Client: The target is a STAS domain-containing protein from Paraburkholderia.

Target sequence: MAHRDVLSTTLEHRGDALVVTLAGRLDSSVAEKFHQMLRDAIVPTVRRLVIDFNGLDYINSAGLRIVLMVGKQIHGAEGRVIFVGLHGIVEEVFGTCGFLIIFDTAPSLEAALGAP

Starting minibinder: MTKEEREYREELASFIPNTDAEEFISIVRENFGDVSEENFERFASSLRQAVALAKKVMAEAAAQ

Predicted complex (target, then binder):
Amino acid sequence: MAHRDVLSTTLEHRGDALVVTLAGRLDSSVAEKFHQMLRDAIVPTVRRLVIDFNGLDYINSAGLRIVLMVGKQIHGAEGRVIFVGLHGIVEEVFGTCGFLIIFDTAPSLEAALGAP
Amino acid sequence: MTKEEREYREELASFIPNTDAEEFISIVRENFGDVSEENFERFASSLRQAVALAKKVMAEAAAQ
């Protein structure tokens, strides 16, 4: 099978945290499916959404909208969104758009899950 | 500007939302109550600048 612009998403509930591990590309072709998957997984007991970007090498405007929309959902429940593994052009986009001002980051998944 | 630099700027610009910055800003103002007024204003300023720059880059590329 030829390489596709496919997002690989793994979801894991750890206590009151939902860990979302991304690999590949988050673009218009997968954005709605990704958003729906997160909407379904973010149940009311989720207080911390940790998104691991280590495997993600591409994001576009549709993906950024989804990140903002899930941020809205979590903040509406008084939760936190924490990013780990931002790098490359994805990190530059997040910085340029101001997302790093309103969302938290951590140096590792372990740190994100252990932070008070 | 080198060809590589121009292509990178255009690629970065294509990643910035074409959506009106005011929509994103309204979402944050209305739903991110734990963000300080200072950080909200920093976010709003950054996003407005990013969108404006991206629109200029894309318009310049189209006009060649």
């Amino acid at each position: 099978m030829a390489h596709r612009d496919v997002l690989s998403t793994t979801l894991e509930h750890r206590g009151d945290a939902l860990v979302v591990t991304l690999a590949g590309r988050l673009d218009s072709s997968v954005a709605e499916k990704f958003h729906q998957m997160l909407r379904d997984a973010i149940v009311p007991t989720v207080r911390r959404l940790v998104i691991d970007f280590n495997g993600l090498d591409y994001i576009n405007s549709a993906g950024l909208r989804i990140v903002l929309m899930v941020g809205k959902q979590i903040h509406g429940a008084e939760g936190r969104v924490i990013f780990v593994g931002l790098h490359g052009i994805v990190e530059e986009v997040f910085g340029t758009c101001g997302f790093l001002i309103i969302f938290d980051t951590a140096p590792s998944l372990e740190a994100a899950l252990g932070a008070p | 500007m080198t060809k590589e630099e121009r292509e990178y700027r255009e690629e970065l610009a294509s990643f910035i939302p074409n959506t009106d910055a005011e929509e994103f800003i309204s979402i944050v103002r209305e739903n991110f109550g734990d963000v300080s007024e200072e950080n909200f204003e920093r976010f709003a300023s950054s996003l407005r600048q990013a969108v404006a720059l991206a629109k200029k880059v894309m318009a310049e590329a189209a006009a060649q």

Consultant: All structures and binding effects here are computed, and none has been tested experimentally.

Client: The first design is I16T/E23F/F32M. On the target, binder I16 touches C97, E23 forms a salt bridge with R65, and loop residue F32 lies against L68, G71, K72, H75, I102 and F103. What happens?

Consultant: Predicted binding is weaker, so the starting sequence remains the working design. T16 has no steady contact, F23 meets target R65 without a salt bridge, and M32 keeps only H75 and F103. Lost hydrophobic contact may be responsible, but no single substitution can be blamed.

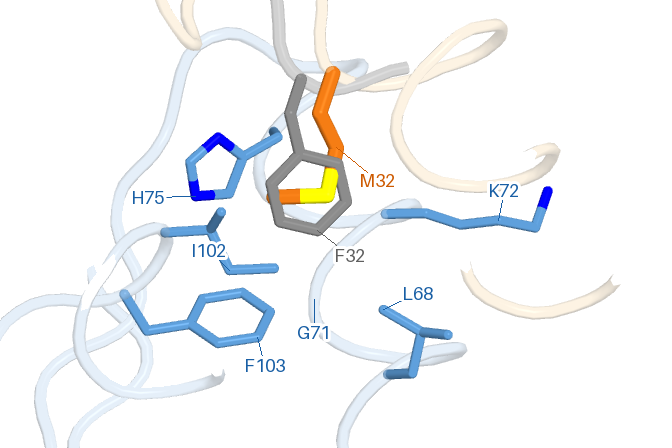
F32M beside target L68, G71, K72, H75, I102 and F103, with the old side chain gray, the new one orange and target residues blue. Each close-up shows one of several predicted models, with close polar atoms joined by dashes; some don't hold up in repeat predictions, and the text doesn't count them.

Client: What about I16V/F32L/L47I? It revisits two of those positions and adds L47, which touches target C97 from helix 3.

Consultant: It ranks lower and is dropped. I47 still reaches target C97 but V16 does not, and L32 retains only G71, H75 and F103. Shortening residue 16 is again a plausible cost, though it is not isolated.

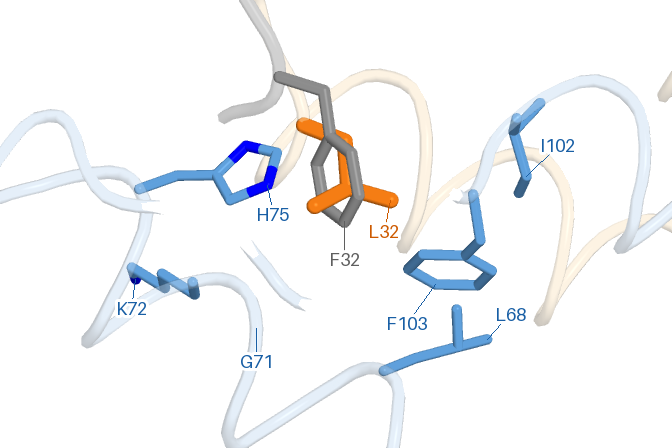
F32L with target L68, G71, K72, H75, I102 and F103.

Client: And S46N, where the helix 3 serine only grazes target T96, G98 and I101?

Consultant: The ranking is about the same, and S46 stays. Asparagine is just as peripheral, which probably explains the indifference.

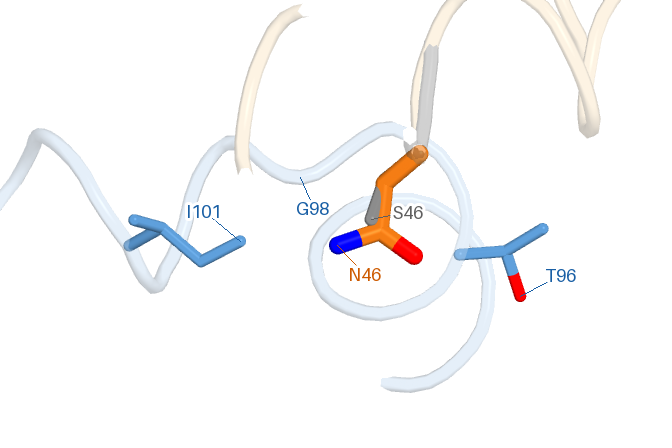
S46N near target T96, G98 and I101.

Client: How does F32H fare, replacing the ring that spans the target from L68 to F103?

Consultant: Predicted binding is essentially unchanged, so F32 remains. Histidine keeps target G71, H75 and F103 and adds a hydrogen bond to H75, which may offset its smaller footprint.

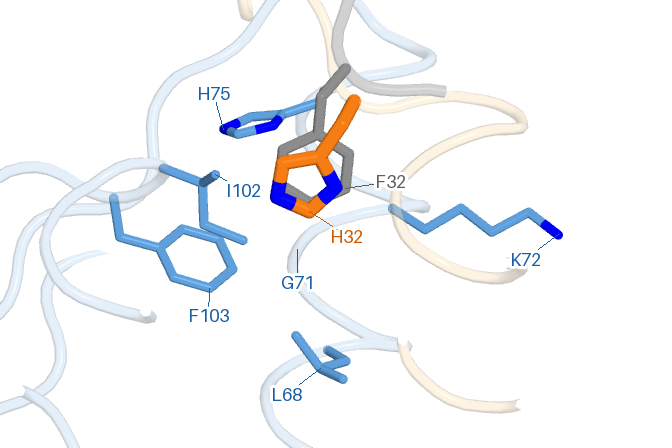
F32H among target L68, G71, K72, H75, I102 and F103.

Client: In helix 2, F24 rests against target R65, L68 and F99. What does F24P do?

Consultant: It ranks about level and is not adopted. Proline touches only target L68, while binder L12 gains T96 and P17 gains S61. Those gains might compensate, but the tolerance is surprising, since proline usually disrupts helices.

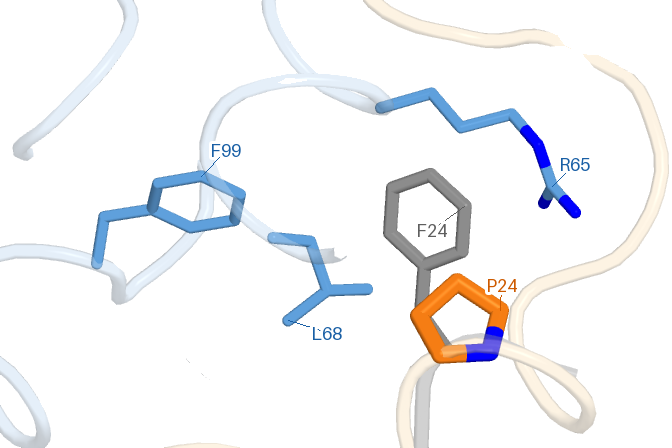
F24P facing target R65, L68 and F99.

Client: Further along that helix, V28 contacts target I102. What about V28A?

Consultant: The modelled interface deteriorates, so valine stays. Alanine scarcely reaches target L68 or I102, and binder F24 loses F99 as neighboring contacts rearrange. Valine's branched side chain probably fills space that a lone methyl cannot.

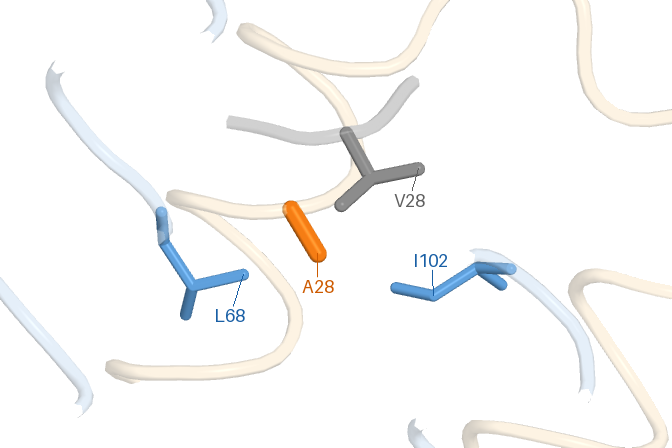
V28A beside target L68 and I102.

Client: Next is F15M in helix 1, where phenylalanine touches target Y58, I89 and V93.

Consultant: Predicted binding is far stronger, and this becomes the working design. Methionine keeps those partners, adds target I59 and makes a backbone-to-backbone hydrogen bond with S61. Its flexible chain may fit this hydrophobic patch more easily than a rigid ring, letting the backbones approach.

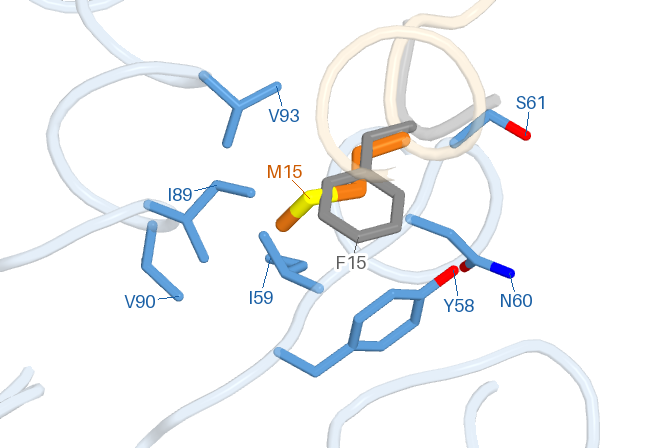
F15M with target Y58, I59, S61, I89 and V93.

Client: What of F24A/D34S/S46A? F24 now contacts target L64, R65, L68 and F99, loop residue D34 hydrogen-bonds to H75, and S46 skims T96, G98 and I101.

Consultant: That combination is inferior by the score and is set aside. A24 only brushes target L68, S34 loses the hydrogen bond, and A46 stays marginal. The losses may add up, although the tolerated F24P argues against blaming the missing ring alone.

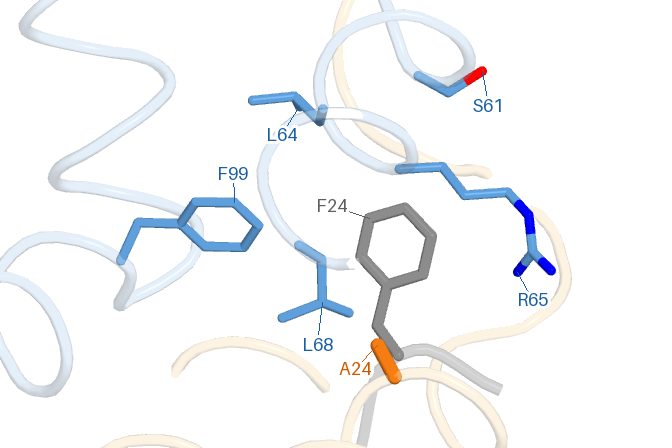
F24A near target S61, L64, R65, L68 and F99.

Client: Then comes M15R/P17F/D34S. M15 touches target Y58, I59, I89 and V93, P17 in the same helix meets S61, and D34 bonds to H75.

Consultant: The modelled interface improves, and all three substitutions enter the working design. R15 keeps target Y58, I89, V93 and the S61 backbone bond, trades I59 for N60, and hydrogen-bonds to the backbone of D57. F17 has no steady contact, and S34 hardly reaches H75. Arginine plausibly helps by pairing a hydrocarbon stem with a polar tip, but the credit belongs to the set.

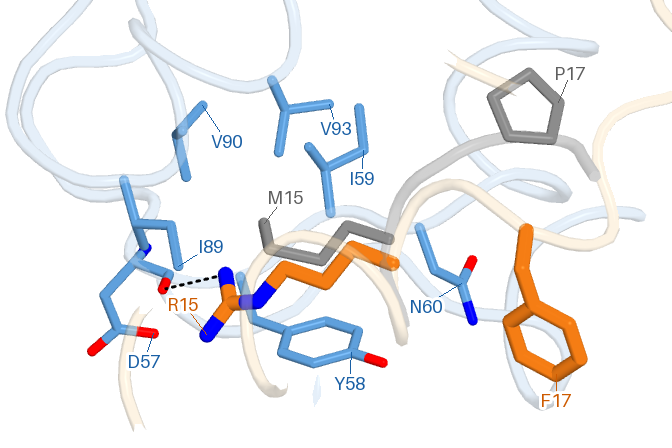
M15R/P17F with target D57, Y58, N60, I89 and V93.

Client: Binder E23 in helix 2 still forms its salt bridge with target R65. How does E23N compare?

Consultant: Expected affinity hardly moves, and E23 is retained. Asparagine makes only glancing contact with R65, suggesting that the salt bridge contributes little.

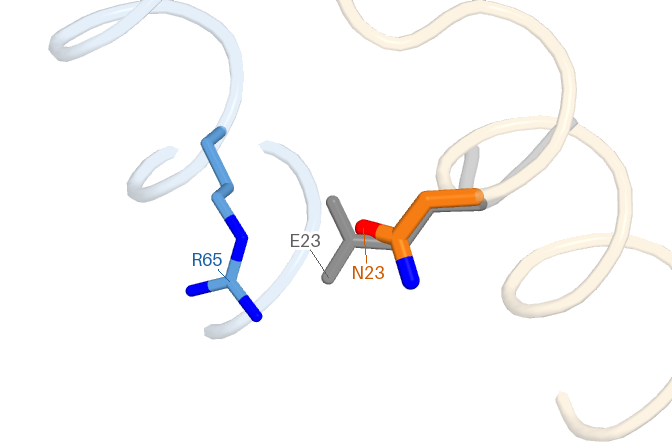
E23N beside target R65.

Client: And E22D/S34T/A54S? E22 in helix 2 and A54 in helix 3 lack steady target contacts, while S34 grazes target H75.

Consultant: This ties with the working design, which stands. None of the new residues gains a contact, as one might expect of mild changes outside the interface core.

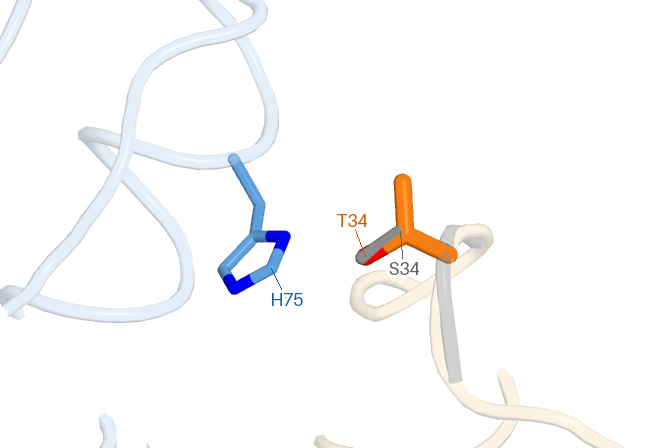
S34T near target H75.

Client: What if E23R reverses the charge paired with target R65?

Consultant: Predicted binding is about the same, so nothing is carried forward. R23 has no steady contact and may simply turn away from the like charge. The salt bridge again looks dispensable.

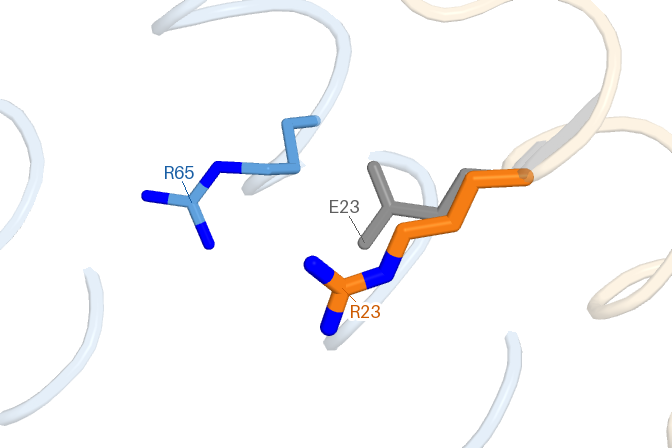
E23R with target R65.

Client: How about R15K? The arginine bonds to the target backbone at D57 and S61 and touches Y58, N60, I89 and V93.

Consultant: The two are comparable by the score, and R15 stays. Lysine preserves everything except the D57 bond, so a long, flexible stem probably matters more than that bond.

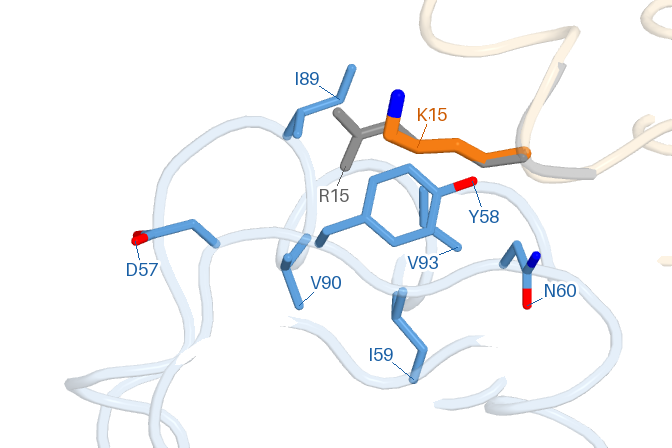
R15K among target D57, Y58, N60, I89 and V93.

Client: Now take R15K/N31E/A50M. Besides that arginine, it replaces N31 in helix 2, touching target K72, and A50 in helix 3, touching target T96.

Consultant: This is expected to reduce affinity sharply and is discarded. E31 and M50 keep their partners, but K15 loses target N60 and V93, and binder I16 loses T96. Since R15K alone is tolerated, the added substitutions are implicated. Perhaps the bulkier M50 displaces helix 1.

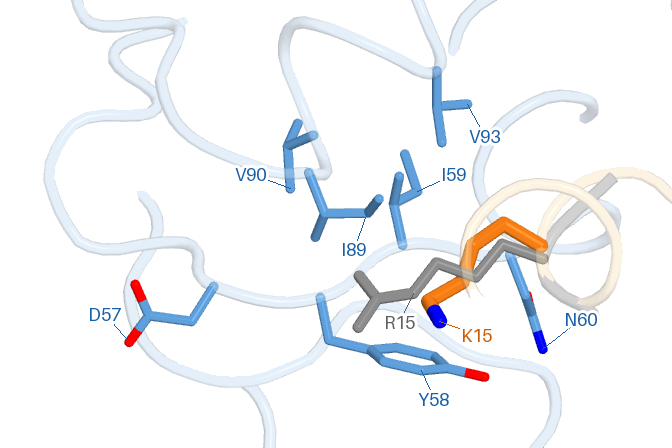
R15K in this combination, with target D57, Y58, N60, I89 and V93.

Client: What about E11M/N18S/R42L? E11 in helix 1 contacts target I89, loop residue N18 brushes S61, and R42 in helix 3 contacts I101.

Consultant: The ranking holds steady, as does the working design. Each replacement keeps the same neighbor. Binder residues 15, 16 and 19 gain backbone hydrogen bonds to target S61, while R15 loses D57 and I89, so the changes may cancel.

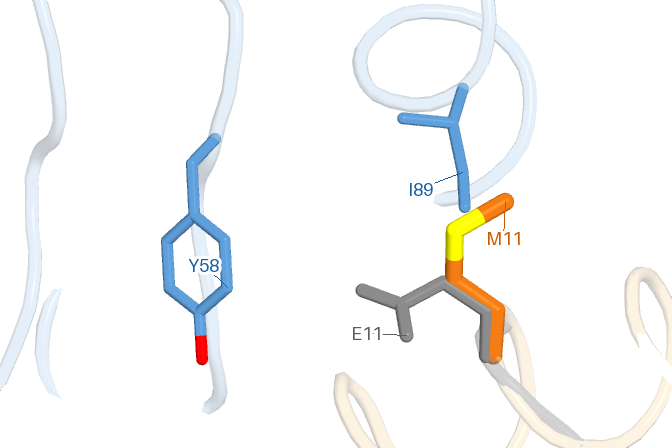
E11M beside target Y58 and I89.

Client: And I16E/E23D/N31D? I16 lies against target T96 and C97, E23 pairs with R65, and N31 touches K72.

Consultant: The modelled interface deteriorates greatly, and the design is not kept. D23 holds its salt bridge and D31 gains one with target K72, yet E16 loses contact and the binder shifts position. Placing a charge at a largely nonpolar site is a likely cause, though it is not isolated.

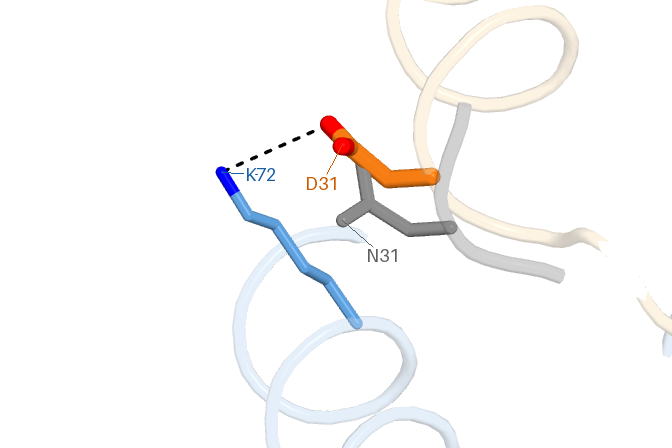
N31D facing target K72.

Client: Which design is best overall?

Consultant: The one carrying F15R/P17F/D34S, which ranks far higher than the start and has a confidently predicted interface: MTKEEREYREELASRIFNTDAEEFISIVRENFGSVSEENFERFASSLRQAVALAKKVMAEAAAQ

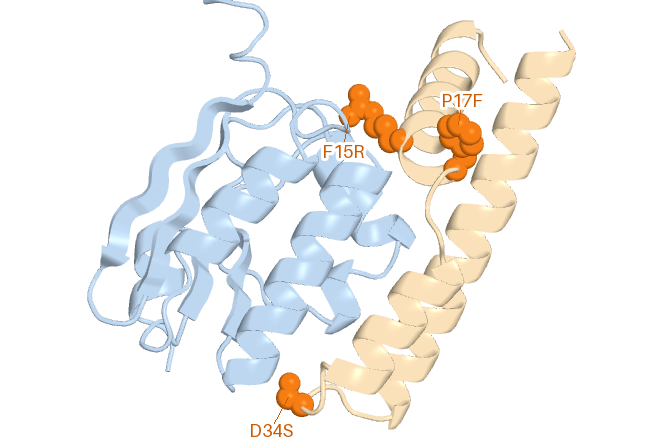
The whole final complex, with the target pale blue, the binder pale orange and the changed side chains as orange spheres.

Client: So what does this target want from a binder?

Consultant: The predictions favor a long, flexible side chain at binder position 15, lying along target Y58, I89 and V93 with its backbone bonded to S61. Methionine outranks phenylalanine there, and lysine can stand in for the final arginine. They also favor valine's bulk at 28 against target I102 and, less certainly, isoleucine at 16 against T96 and C97. Position 32 accepts phenylalanine or histidine beside target H75 and F103. Binder L12 and F43 supply further hydrophobic contacts, but no design varies them.

Avoid shrinking residue 28. On the evidence of combined substitutions, be wary of smaller or polar residues at 16, acids at 31 and bulk at 50. Position 23 is permissive, and hydrophobic fit appears to count for more than salt bridges.